# Side-chain swaps in a minibinder against a Tox-URI2 protein

The target is a Tox-URI2 domain-containing protein from Bacillales.

Target sequence: MNHGYEIYTKSGGKKNVVKVGISAGRLNKNGSSRRANKQVRKWNKQAGYEKYKSRVVQKKLKGRSKALRWEQGHVNRVYLKKAKLNKHRRPTPQKWRWY

Starting minibinder: MSELEKQKERLFKAFNKAYKEAGGKFPDIYDEFLKIVKEAKSKREMMNRLKKYQDDIYEKHGGEPSRSLMLVMVEFQNAIDEVFSDEFDQ

Nothing here is measured: every structure and every effect on binding is a computed prediction.

## 1. V74Y

V74Y ranks far worse than the starting design. Val74, on binder helix 4, sits against the target's Asn76, Arg77 and Leu80, whereas the tyrosine mutant has no reliable placement. The ring is probably too large for this site. The starting design remains the incumbent.

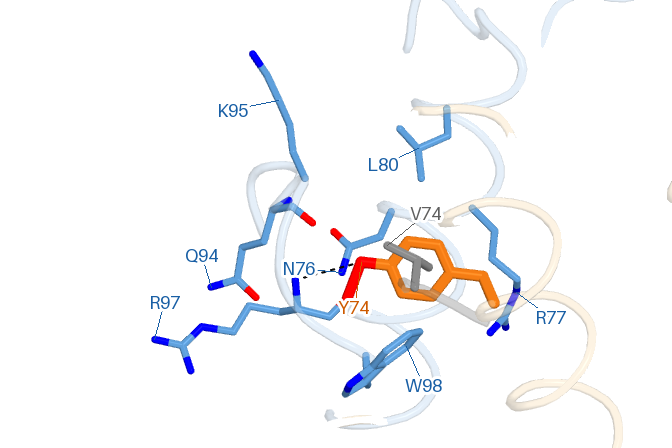
V74Y near target Asn76, Arg77 and Leu80, with the old side chain gray, the new one orange and target residues blue. Only one of the repeated predictions is pictured each time, with dashes for its possible hydrogen bonds; the description keeps to bonds found in a majority of the models.

## 2. L71Y, D81E and F88L

Together, L71Y, D81E and F88L have a strongly negative predicted effect and are dropped. In the incumbent's helix 4, Leu71 contacts target Leu80 and Lys81, Asp81 forms salt bridges with target Arg69 and Arg97, and Phe88 leans on that same Arg69. The mutant's docking is uncertain, and no single swap can be blamed.

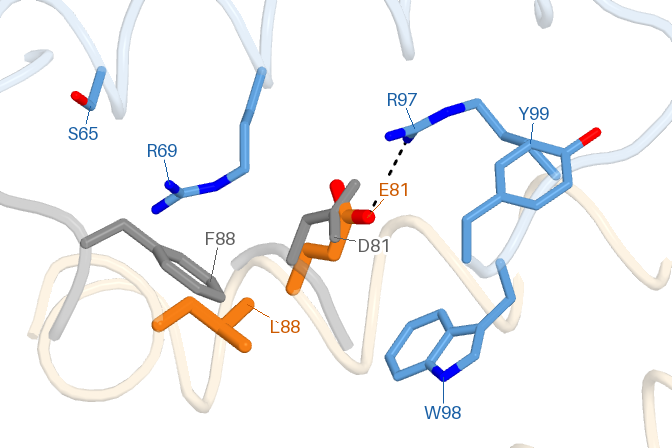
D81E and F88L with target Ser65, Arg69 and Arg97.

## 3. M70Y

With M70Y, predicted affinity decreases. Met70, on binder helix 4, lies against target Leu80 and Lys95, but the mutant yields no dependable complex. A rigid ring may fit poorly where a flexible chain can adapt. Methionine stays.

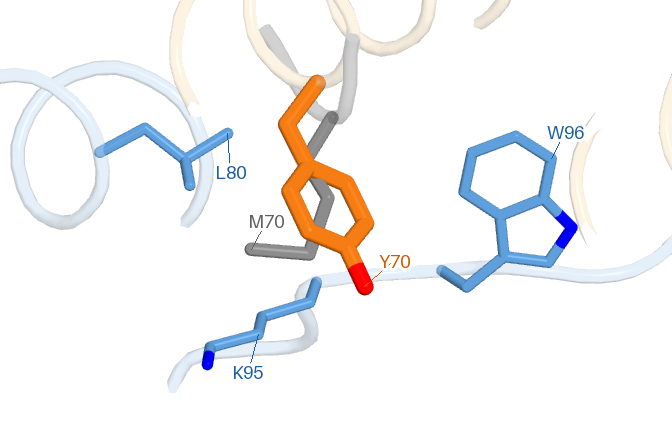
M70Y beside target Leu80, Lys95 and Trp96.

## 4. E82M

E82M ranks better and becomes the incumbent. Glu82, on binder helix 4, has no lasting target contact. Methionine nestles against target Lys66, Arg69 and Trp70, and its backbone hydrogen-bonds to Lys66. Burying nonpolar surface against the indole and the long stems of the basic residues plausibly outweighs the loss of packing between binder Gln77 and target Arg97.

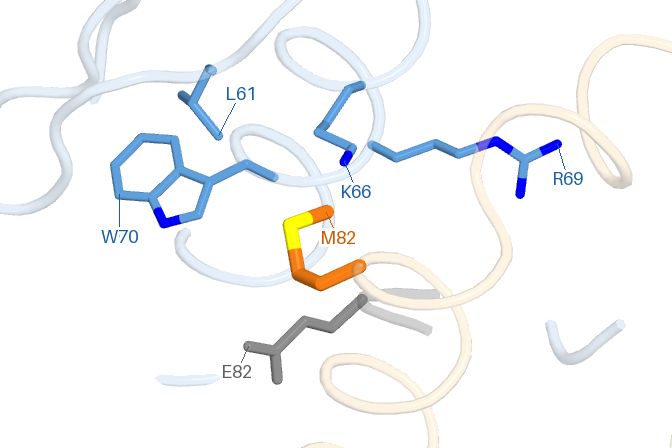
E82M among target Lys66, Arg69 and Trp70.

## 5. K51F

The predicted effect of K51F is positive, so it is carried forward. Lys51, on binder helix 3, touches target Tyr99, yet phenylalanine finds no consistent partner. Elsewhere, binder Pro65 and Leu69 meet target Trp96, while binder Glu64 loses its salt bridge to target Lys95 and binder Val74 leaves target Arg77. The benefit seems indirect, and the contacts do not settle its cause.

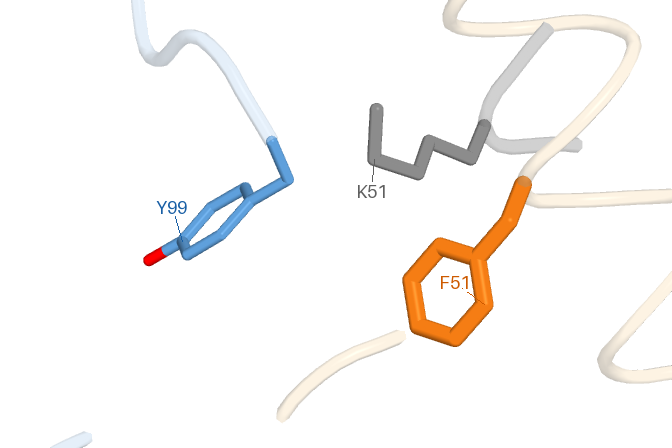
K51F near target Tyr99.

## 6. Q77Y

Q77Y ranks much worse, and the incumbent stands. Gln77, on binder helix 4, only grazes target Arg97 and Tyr99, but with tyrosine the complex can no longer be placed with confidence. Light contact need not mean spare room: the ring may crowd the target's C-terminal loop.

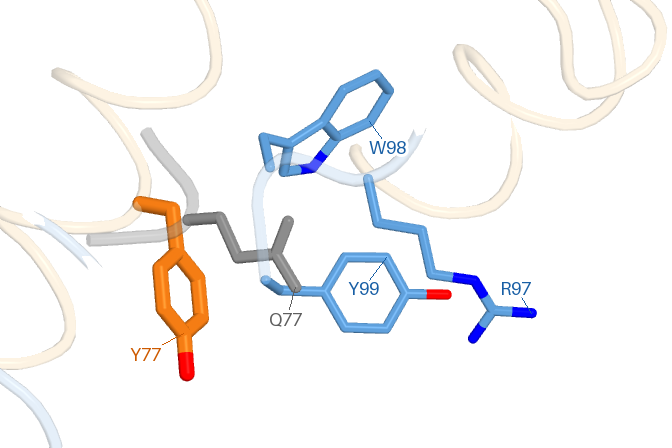
Q77Y beside target Arg97, Trp98 and Tyr99.

## 7. F51M, R67H and D81N

Combining F51M, R67H and D81N increases predicted affinity, and the new incumbent carries all three. Binder Met51 brushes target Tyr99, which phenylalanine does not. On binder helix 4, His67 keeps arginine's hydrogen bond to the backbone of target Leu80, packs against that leucine rather than target Lys82, and removes a like-charge pairing with the lysine. Binder Asn81, like aspartate, skims target Arg69, and now also Trp98.

Binder Glu59 gains a salt bridge to target Arg97, and binder Val74 regains target Arg77. Reduced repulsion may help, but the swaps' contributions cannot be separated.

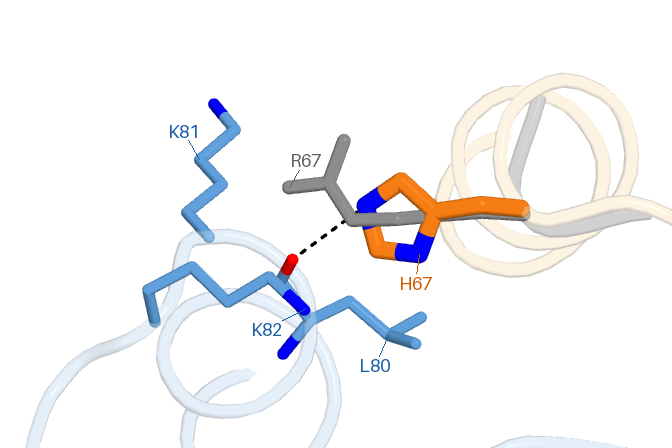
R67H next to target Leu80, Lys81 and Lys82.

## 8. V74I

The V74I mutant ranks worse. On binder helix 4, isoleucine keeps valine's contacts with target Asn76 and Leu80 but trades Arg77 for Lys95. Taken with V74Y, this suggests a snug site where even an extra carbon is unwelcome. Valine is retained.

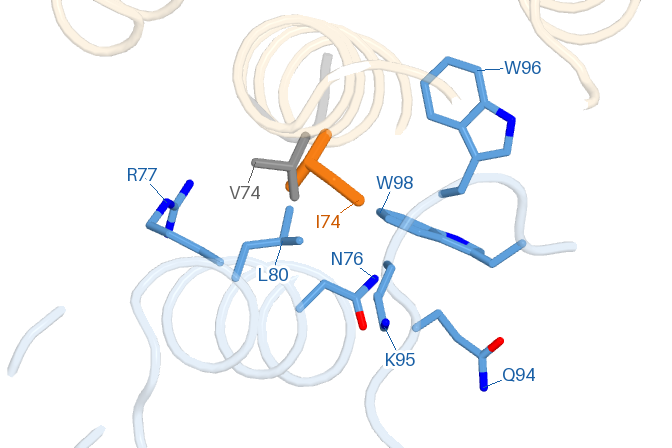
V74I among target Asn76, Arg77, Leu80 and Lys95.

## 9. Q54L

Predicted affinity increases with Q54L, which joins the incumbent. Gln54, on binder helix 3, makes no persistent contact, whereas leucine rests against target Trp96 and Trp98. Binder Met51 now reaches Trp98, and binder Asp55 hydrogen-bonds to both tryptophans.

In exchange, binder Tyr58 and Glu59 release target Arg97, and binder Pro65 leaves target Trp96. Covering the indole rings with a hydrophobic side chain appears to be worth that cost.

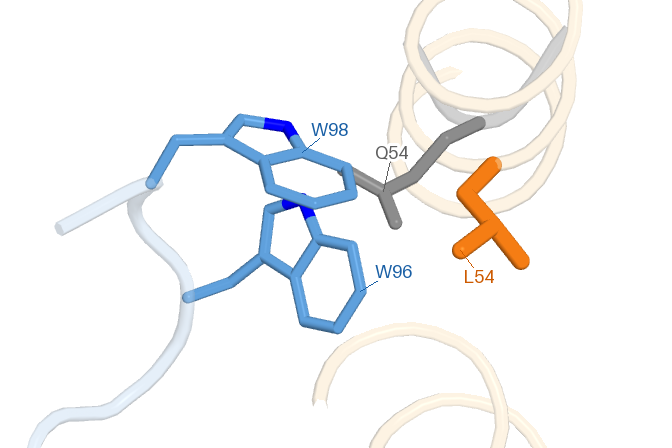
Q54L with target Trp96 and Trp98.

## 10. D55N

D55N has a large negative predicted effect and is discarded. Asp55, on binder helix 3, hydrogen-bonds to target Trp96 and Trp98 and packs against the latter; asparagine holds on to neither. Binder Leu54 and Ile80 also lose Trp98, and binder Asn78 loses its hydrogen bond to target Tyr99. A carboxylate accepts hydrogen bonds more strongly than an amide, so aspartate may hold the indoles in position for the surrounding residues.

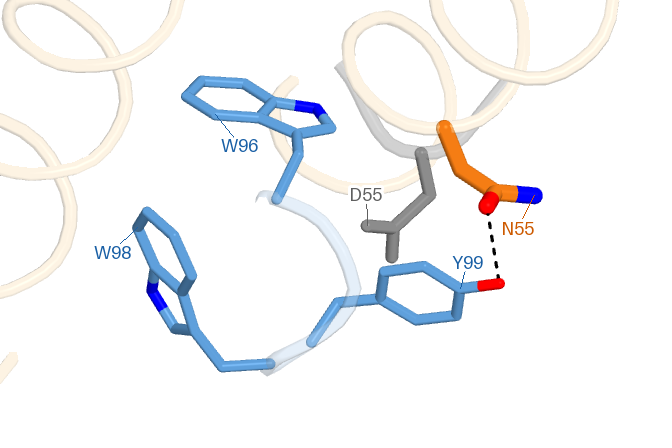
D55N near target Trp96, Trp98 and Tyr99.

## 11. M73L

For M73L, the predicted effect is negative. Met73, on binder helix 4, contacts target Trp96, and the shorter, branched leucine does not reliably do so. Binder Leu54 also slips off Trp96, and binder Asp55 stops packing against target Trp98. Methionine's reach probably supports this cluster, and it stays.

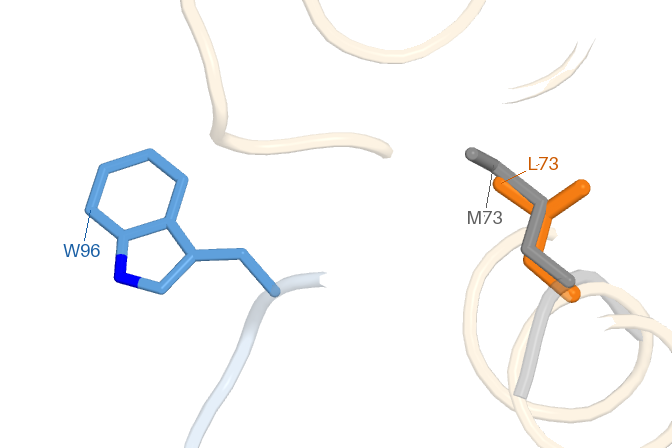
M73L beside target Trp96.

## 12. M82L

M82L ranks about level with the incumbent, which keeps Met82. On binder helix 4, leucine preserves the contacts with target Arg69 and Trp70 but gives up Lys66. The backbone of binder Gly63 gains a hydrogen bond to target Lys95, binder Arg10 moves away from the like charge of target Lys66, and binder Val74 loses target Asn76. Either hydrophobic side chain seems adequate here.

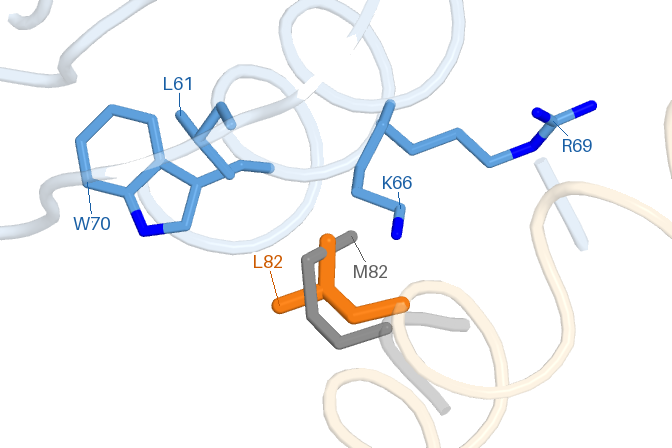
M82L among target Lys66, Arg69 and Trp70.

## 13. I80A

I80A decreases predicted affinity and is not kept. Ile80, on binder helix 4, presses against target Trp98, which alanine scarcely reaches. Binder Ser85 also loses target Lys66 and its hydrogen bond to target Arg69, and binder Val74 loses target Asn76. New polar links, from binder Gly63 to target Lys95 and binder Asp86 to target Lys66, apparently cannot replace the missing bulk.

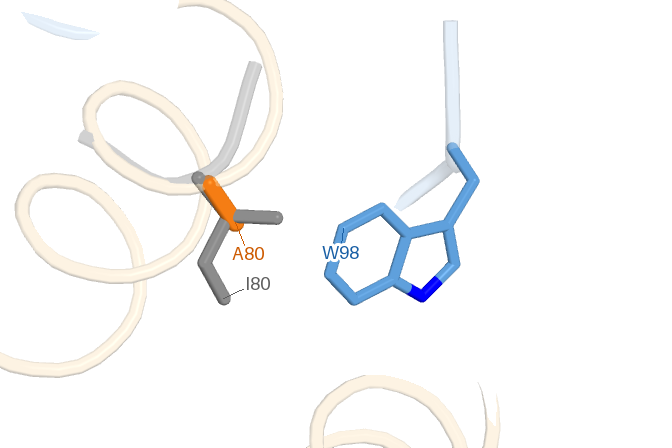
I80A next to target Trp98.

## 14. E75R

The E75R mutant ranks far worse. Glu75, on binder helix 4, lies along target Arg77 and forms a salt bridge with it. With arginine, no trustworthy binding mode emerges, probably because attraction turns into repulsion. Glutamate stays.

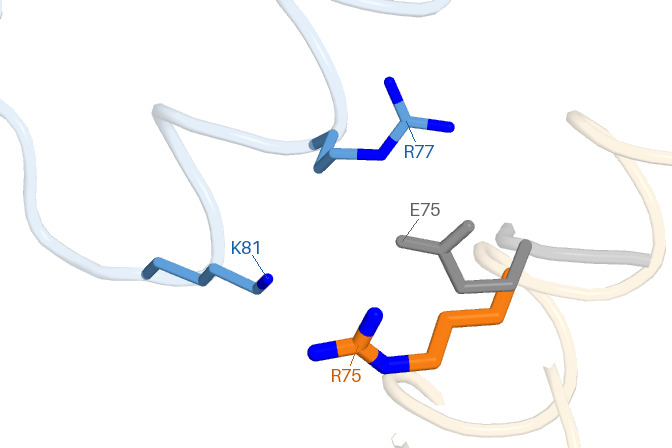
E75R, laid onto the earlier design's pose, with target Arg77 and Lys81.

## 15. F88L

On its own, F88L ranks better and enters the incumbent. Near the end of binder helix 4, leucine keeps phenylalanine's packing on target Arg69 and adds a backbone hydrogen bond to it. The smaller side chain may let the backbone approach more closely. Mutant 2 also contains this swap, so its result probably reflects the accompanying swaps or the different background.

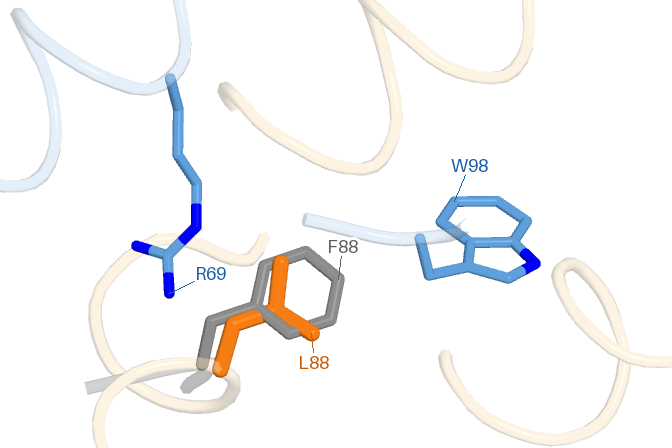
F88L near target Arg69 and Trp98.

## 16. E75R, N78L and L88A

With E75R, N78L and L88A together, predicted affinity decreases sharply, and the incumbent is unchanged. The mutant has no credible docked structure. Along binder helix 4, the swaps remove Glu75's salt bridge to target Arg77, Asn78's capacity to hydrogen-bond to target Tyr99 and the Gly73 backbone, and the Leu88 side chain resting on target Arg69. E75R alone could explain the drop, so the other swaps cannot be judged.

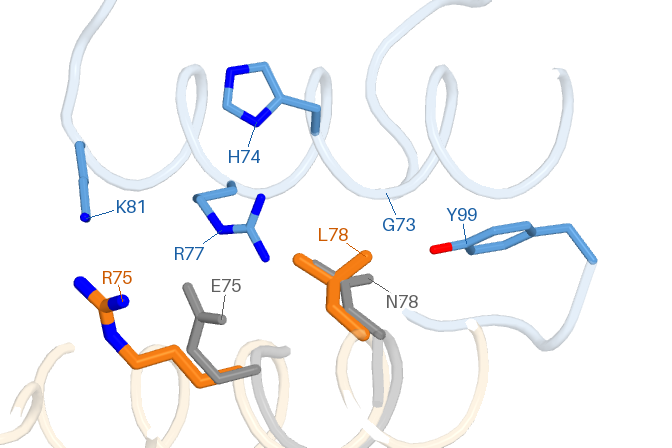
N78L and E75R, laid onto the earlier design's pose, with target Gly73, Arg77 and Tyr99.

## The final design

Mutant 15 is the best overall. It ranks far better than the start, has a confidently predicted interface, and carries K51M, Q54L, R67H, D81N, E82M and F88L.

Final sequence: MSELEKQKERLFKAFNKAYKEAGGKFPDIYDEFLKIVKEAKSKREMMNRLMKYLDDIYEKHGGEPSHSLMLVMVEFQNAINMVFSDELDQ

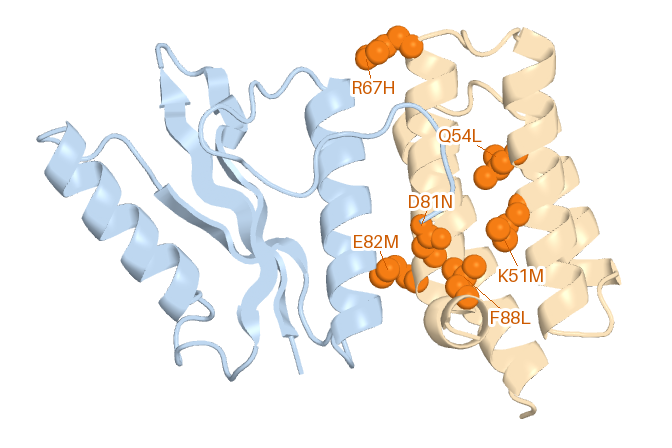
The final complex, with the target pale blue, the binder pale orange and side chains that differ from the start as orange spheres.

## What this target wants

The predictions favor a binder that lays helix 4 along the target's basic helix and uses helices 3 and 4 to enclose target Trp96 and Trp98. Those tryptophans suit hydrophobic cover from binder Leu54, Met73 and Ile80, with binder Asp55 as a hydrogen-bond acceptor.

Along the target helix, the predictions favor binder Val74 against target Arg77 and Leu80, binder Glu75 opposite target Arg77, methionine or leucine at binder position 82 against target Trp70, and binder Leu88 beside target Arg69. Binder His67, Asn78 and Asn81 supply hydrogen bonds, though none is tested alone.

The predictions disfavor tyrosine at binder positions 70, 74 and 77, extra bulk at 74, shorter side chains at 73 and 80, a neutral amide at 55, and positive charge at 75.